# Reading a nanobody's interface with LptA

A lone tyrosine sits among the aliphatic side chains of a β-stranded site on LptA, a lipopolysaccharide export protein from Halomonas anticariensis. It offers a binder both a ring to lean on and a hydroxyl for hydrogen bonding. All structures and binding effects here are computed, not measured.

Target: MTRLFRSPSKPRFPSGLLMAGMLATLAALPVQALESDANAPIEVTADRLDLDEHAGTAIYTGDVDIQQGSMQLTGERVEILRNDAGEVTRITATGDRAYIEQRPAPDEPIVRGWGRKIIYHAAERRVELINQAELHQAHDTFDGGYVQYYLDSRTVQARSDVEGQERQRVRMTLNPEQE

Starting nanobody, numbered sequentially: QVQLVESGGGLVQAGGSLRLSCAASGRTSKIVMVGWFRQAQGKEREFVATIEVFLDGPYYTNSVKGRFTISRDDATNTVYLQMNSLKPEDTAIYYCAAILSSRAIRRDDEDNYDYWGQGTQVTVSS

This is the structural model for those sequences.
Amino acid sequence: MTRLFRSPSKPRFPSGLLMAGMLATLAALPVQALESDANAPIEVTADRLDLDEHAGTAIYTGDVDIQQGSMQLTGERVEILRNDAGEVTRITATGDRAYIEQRPAPDEPIVRGWGRKIIYHAAERRVELINQAELHQAHDTFDGGYVQYYLDSRTVQARSDVEGQERQRVRMTLNPEQE
Amino acid sequence: QVQLVESGGGLVQAGGSLRLSCAASGRTSKIVMVGWFRQAQGKEREFVATIEVFLDGPYYTNSVKGRFTISRDDATNTVYLQMNSLKPEDTAIYYCAAILSSRAIRRDDEDNYDYWGQGTQVTVSS
């Protein structure tokens, strides 16, 4: 399971011994954990950082740009929560609009999302796009007041009902590749 | 009330490597950013790299991307600059600096850094 916003650590696999008959322990090439976004350095730009070490929270404000591998998150304000183990559990970005992109797998196109509020739930690997929400997944687009997206299953759900805002109708454009 | 001590400088051949260390002591709990700056003879001090302490997020000036790596060891309050593929143009006094204020984290602006080390010389011969 890949975690965004985690310092990368690379597993070390001894070379297997399958290639020498005498060294039958040259294993099938261990599946290198494919370099995921979690193994890439996290690059952060913001005007201000407010830390609360006791609460495990950080608030970045001012033209916030967070990048890790294929993942990019931008907004006017980003709040990040960590649990007691130091693992990021939730990321909340706000802006006009906040923006996220990420490649869900190495051979897949980048998924792009917009919303005035974006919430990433690390345990579920689930993204919520809230208010003026827009998601581009390959050739498909989803618009509405609320869009959620599970990175692992690539499941999209969209709704028009967003509390505190005028109802934003769901619009879905599904573009098949040329028939 | 923060003290920064650099170490690891020296003379190295072009293409070689050095690792600089910046050990922080004192009231370090308010540090939000640690950076490296350098000053070559006859030039103004320039930004090299920084790391913010919440996500260990690095940032580099363009001329060192891919060659230099900044990292942090929280247990020892030490920040490292691994410098690979060194060039004569990297010759400079390298300074460690820290931002203690959460008010500004403009990481390439030396005026935002509250504390500075005394510097360590790096000399790269051709």

That tyrosine, target Y60, hydrogen-bonds to E52 in the binder's CDR2 loop. Binder F54 and L55 cover nearby hydrophobic surface, while CDR3 follows target residues 44 to 50. Each trial mutates the parent, the best design so far.

## L55I+R106P

What's your call on L55I+R106P: keep, cut, or indifferent? Cut; predicted binding worsens. Binder L55 rests against target I42 and I80, while R106 in CDR3 only grazes target D47. Branching may spoil the fit, or proline may strain the loop, but the variant has no reliable pose to consult.

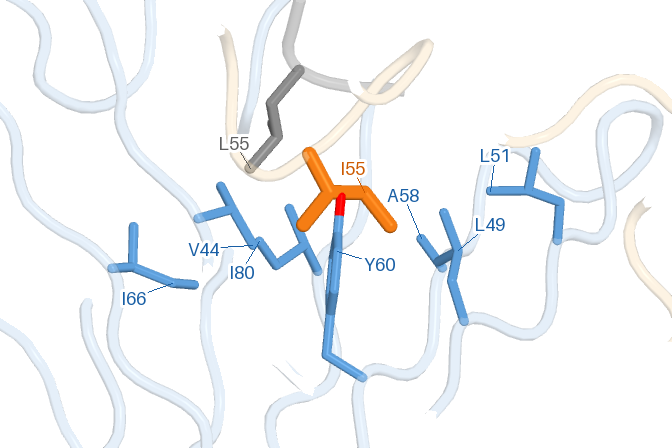
L55I near target Y60 and I80, with the old side chain gray, the new orange and target residues blue. Throughout, dashed lines are the polar contacts of just the one model drawn; the text follows the consensus of the predictions, so the two can differ.

## V32E+E52R+P58V+A104T

How does binding shift, if at all, with V32E+E52R+P58V+A104T? The prediction shifts downward. V32 in CDR1 meets target leucines 49 and 51, and binder E52 bonds to the tyrosine. Adding one charge and reversing the other may disrupt both contacts.

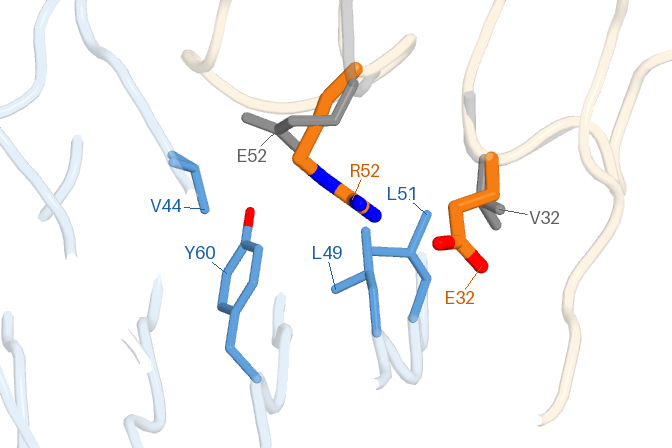
E52R and V32E near target L49, L51 and Y60.

## E52W+P58T+A104F+I105V

Is E52W+P58T+A104F+I105V neutral for binding? No, it is predicted to be detrimental. Tryptophan removes the carboxylate that bonds to target Y60, and valine shortens a side chain lying against target A46, R48 and L49. With four mutations together, none can be singled out.

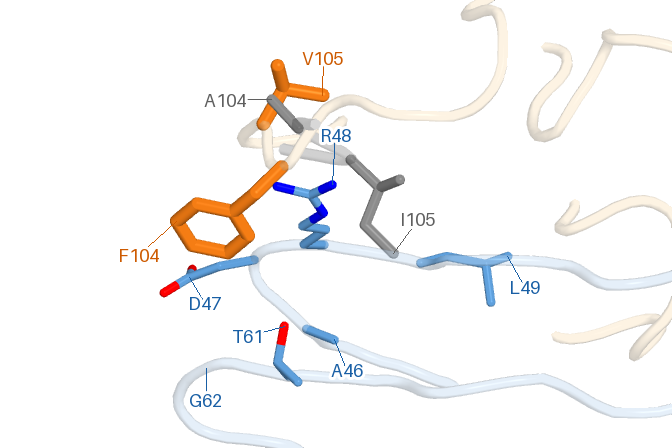
I105V and A104F beside target A46 through L49.

## S102M+I105V

Could S102M+I105V give the binder a tighter hold? No, the modelled hold is looser. In CDR3, S102 hydrogen-bonds to target R48, L49 and D50. Losing its hydroxyl may matter, as may trimming binder I105.

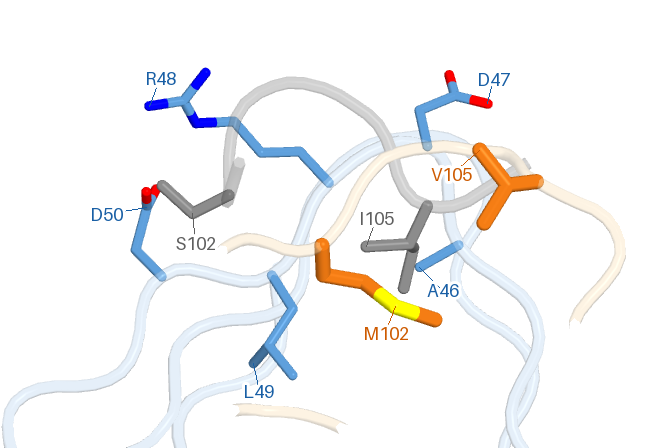
S102M and I105V beside target A46 through D50.

## L55E+R103M+I105V+R106T

Does L55E+R103M+I105V+R106T enhance affinity over the parent? No, predicted affinity is diminished. Both binder arginines hardly reach the target, so likelier causes are the shortened I105 or the charge introduced beside target I42 and I80.

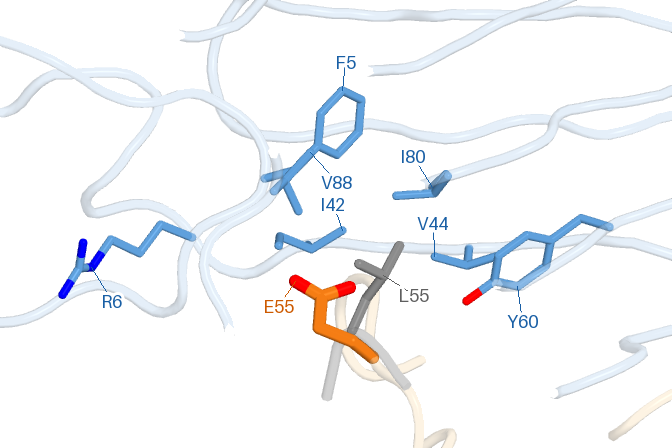
L55E near target I42, Y60 and I80.

## S102M

Keep, cut, or indifferent for S102M alone? Cut; computed binding worsens. This mutation is costly even without I105V. No dependable pose emerges, but bulky methionine probably cannot replace serine's hydrogen bond to target D50.

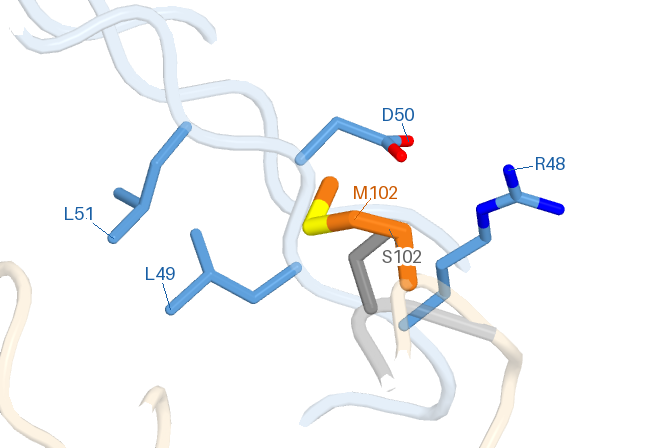
S102M beside target R48 through L51.

## P58T

Can you tell how binding shifts, if at all, with P58T? It is predicted to shift upward, making this the parent. In CDR2, proline rests on target P41, whereas threonine forms backbone-to-backbone hydrogen bonds with target I42 and V44, plus a side-chain bond to the I42 backbone. Proline lacks an amide hydrogen, so replacing it plausibly permits strand-like pairing. The earlier combination containing P58T hides this benefit.

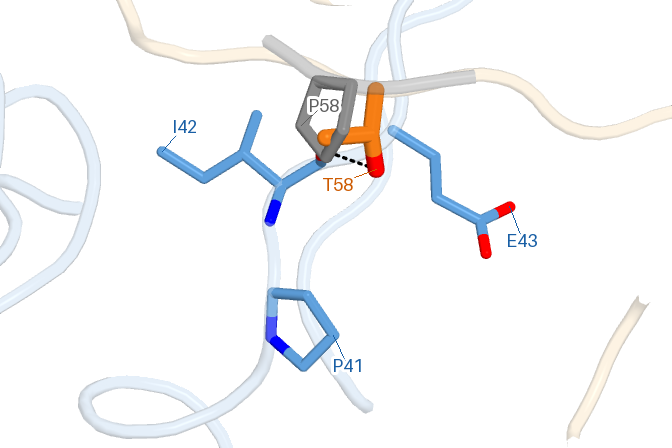
P58T beside target P41, I42 and E43.

## F54L+L55F

Is F54L+L55F a neutral swap? No, it is strongly detrimental to predicted binding. Binder F54 nestles among target L51, T57, A58, Y60, I80 and R82, with binder L55 alongside. Composition is unchanged, suggesting that shape and placement matter beyond hydrophobicity.

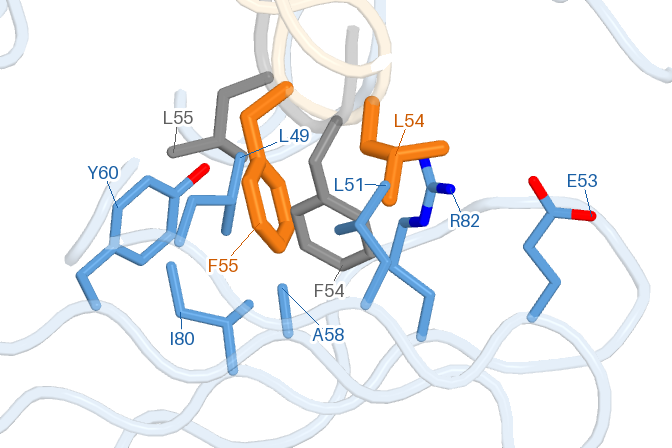
F54L and L55F near target L51, A58, Y60 and I80.

## E52M+D56N+S102K+R107L

Could E52M+D56N+S102K+R107L tighten the hold? No, a far looser hold is expected. In the parent, these four residues hydrogen-bond to target Y60, S9, D50 and T45, respectively. Lysine might seem suited to D50, but any such benefit fails to rescue the combination.

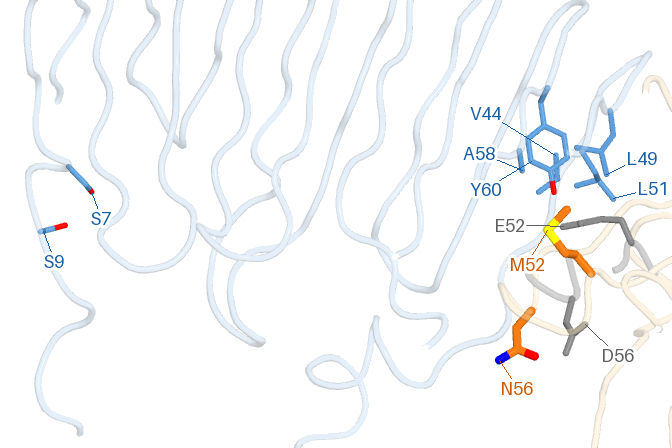
E52M and D56N near target S9, L49 and Y60.

## G57W+R107N

Does G57W+R107N show enhanced affinity? No, computed affinity is greatly diminished. Binder G57 skims target I42 and V44, where tryptophan may not fit. Asparagine may also be too short to keep binder R107's bond to target T45.

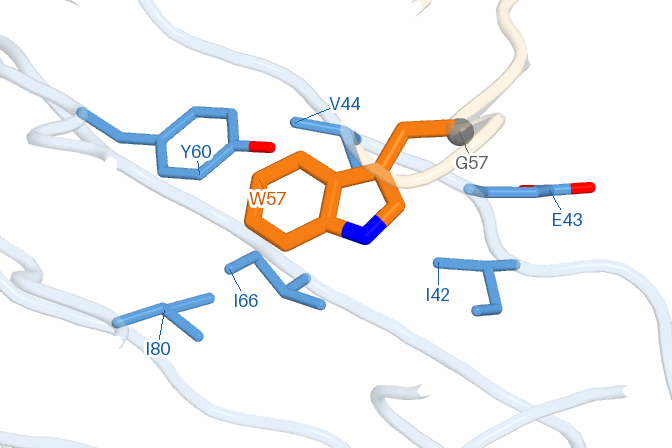
G57W near target I42, V44 and Y60.

## R103S

Your call on R103S: keep, cut, or indifferent? Indifferent; predicted binding is about flat, and the parent stays. This CDR3 arginine only brushes target R48, L49 and D50, and serine brushes just R48, so neither seems to contribute much.

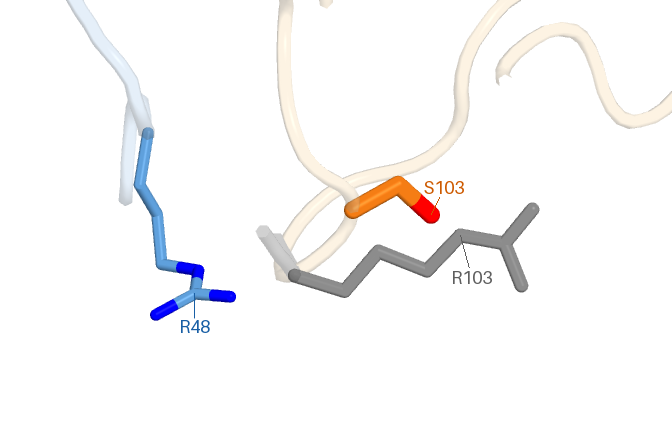
R103S beside target R48.

## V32K+M33L+D108N+D114N

Which way, if any, does V32K+M33L+D108N+D114N shift binding? Upward in the prediction, and all four carry forward. Binder position 32 trades contact with target L51 for a salt bridge to target E53, an acid that might also disfavor the earlier V32E. Binder L33 grazes target L49, and neither asparagine makes lasting contact.

Elsewhere, binder S102 gains a backbone bond to target L51, while binder I105 loses one to target D47. The salt bridge is an appealing explanation, but no trial isolates it.

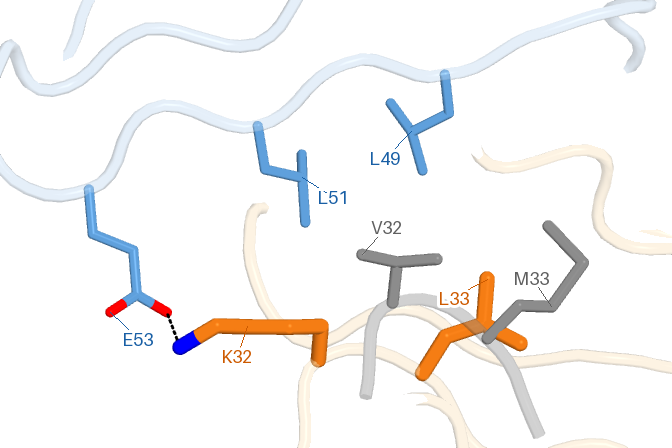
V32K and M33L near target L49, L51 and E53.

## F54D+L55I+T58L+R103M

Is F54D+L55I+T58L+R103M neutral? No, modelled binding suffers badly. Aspartate brings charge into the largely nonpolar seat of binder F54, and leucine lacks the hydroxyl that binder T58 offers target I42. Either could contribute.

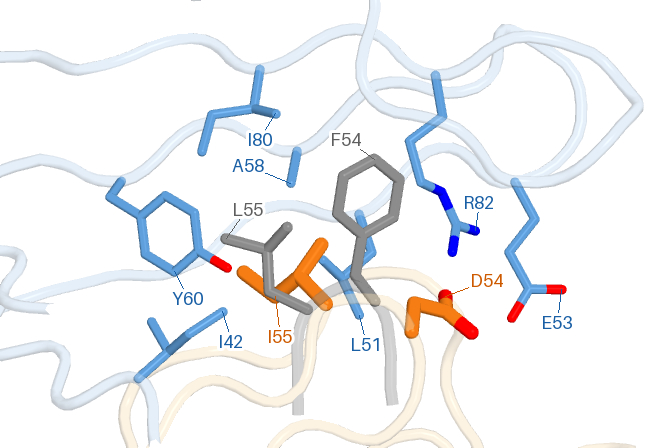
F54D and L55I near target L51, A58, I80 and R82.

## F54M+L55F

Might F54M+L55F hold the target more tightly? No, the predicted hold is much looser. Flexible methionine may not reproduce the ring's fit between target L51 and R82, while phenylalanine may crowd target Y60 and I80. The pose is too uncertain to decide.

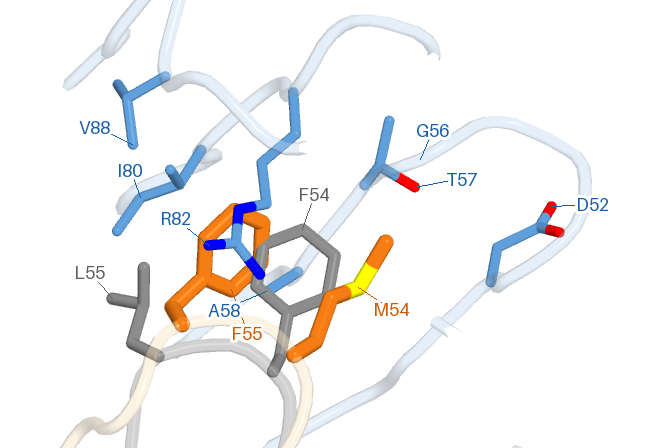
F54M and L55F near target A58, I80 and R82.

## F54W+A104L+I105L+R106E

Does F54W+A104L+I105L+R106E enhance affinity? No, predicted affinity falls sharply. Glutamate should relieve repulsion between binder R106 and target R48. However, the larger ring may overfill its site, and changing binder A104 and I105 may disturb their backbone pairing with target L49.

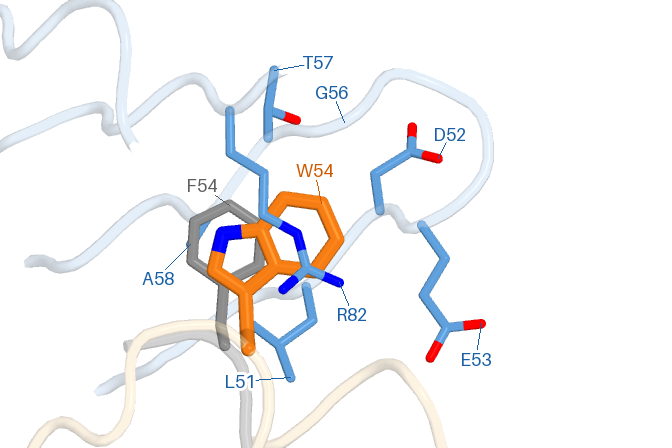
F54W near target L51, G56, A58 and R82.

## G57T+S101N

Keep, cut, or indifferent for G57T+S101N? Keep; predicted binding improves, giving a new parent. Where glycine hardly makes contact, binder T57 presses against target I42 and V44 and hydrogen-bonds to target Y60. This may outweigh binder F54 and L55 losing contact with target I80 and Y60, respectively. Binder position 101 has no steady contact before or after, though it could act indirectly.

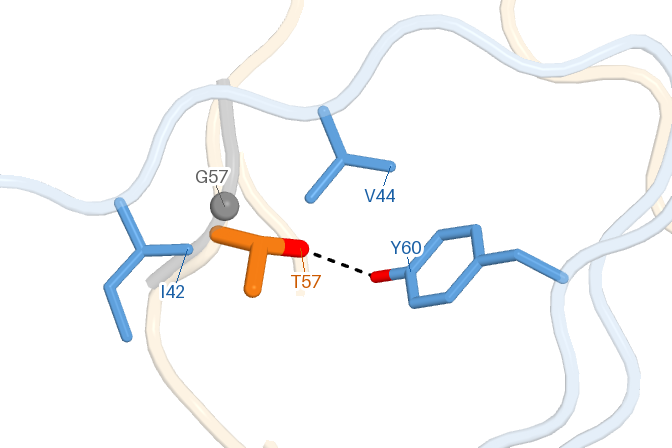
G57T beside target I42, V44 and Y60.

## T28V+T57G+L100I+R107P

How does binding shift, if at all, with T28V+T57G+L100I+R107P? Computed binding shifts upward, and this becomes the parent. Yet glycine surrenders threonine's contacts, and binder P107 merely grazes target A46 and D47, giving up arginine's bond to target V44. Binder positions 28 and 100 stay off the interface.

The pose moves, bringing binder K32 and I105 against target L51, and binder F54 back against target I80. That repacking may help; the mutated residues' own contacts do not explain the gain.

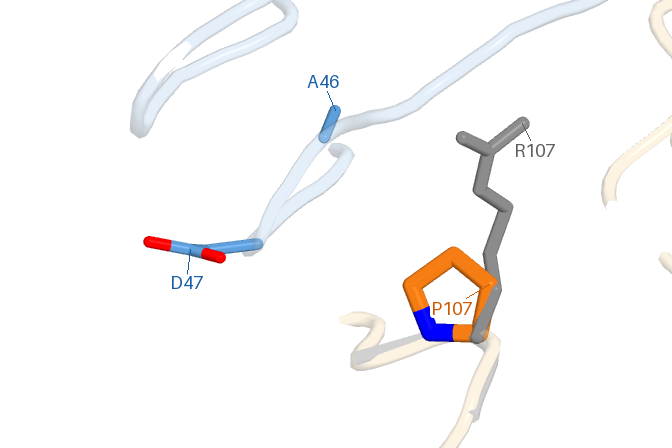
R107P beside target A46 and D47.

## Y59L

Is Y59L neutral for binding? No, it is predicted to be detrimental. The CDR2 tyrosine lies against target V44, whereas leucine meets target T45 in a shifted pose. The broad ring may help seat the loop.

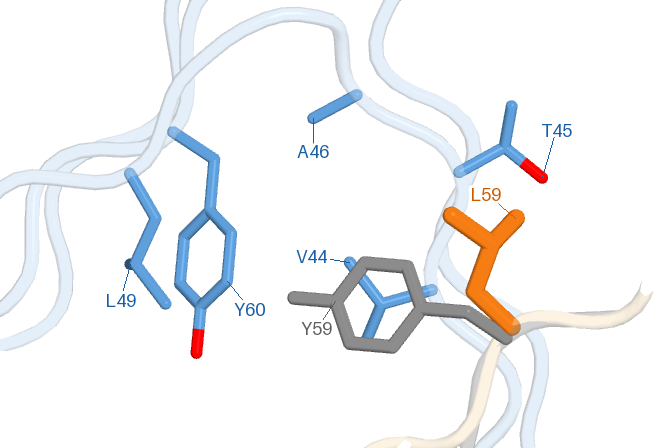
Y59L near target V44, T45 and Y60.

## What this target wants

The best design comes from T28V+T57G+L100I+R107P and is predicted to bind far better than the start, with a confidently modelled interface. Altogether it carries T28V+V32K+M33L+P58T+L100I+S101N+R107P+D108N+D114N.

Final nanobody: QVQLVESGGGLVQAGGSLRLSCAASGRVSKIKLVGWFRQAQGKEREFVATIEVFLDGTYYTNSVKGRFTISRDDATNTVYLQMNSLKPEDTAIYYCAAIINSRAIRPNDEDNYNYWGQGTQVTVSS

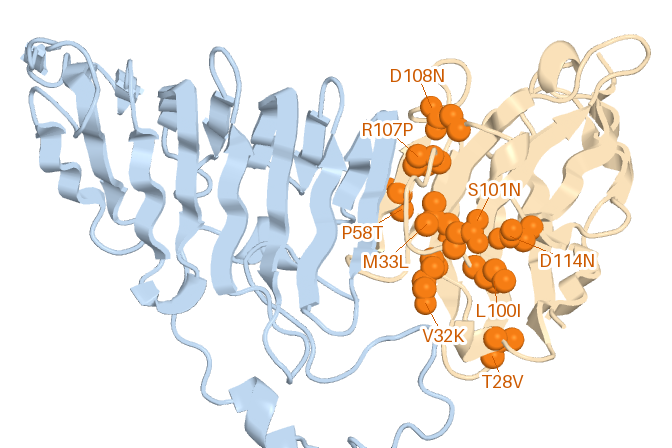
The final complex, with the target pale blue, the binder pale orange and side chains differing from the start as orange spheres.

The predictions favor backbone pairing at two places: binder T58 with target I42 and V44, and binder S102 and I105 with target L51 and L49. Threonine at 58 is the only gain isolated by a single mutation, and small, polar serine at 102 outperforms methionine.

They also favor closely fitted hydrophobic side chains: binder F54 among target L51, A58, I80 and R82, binder L55 against target Y60 and I80, binder Y59 on target V44, and binder I105 on the two target leucines. Binder E52 and K32 supply polar partners for target Y60 and E53, though neither is tested alone.

The predictions discourage proline at binder position 58 and leucine at 59. With less certainty, because the mutations come in groups, they also discourage reshaping or charging 54 and 55, placing an acid at 32, and putting tryptophan at 57.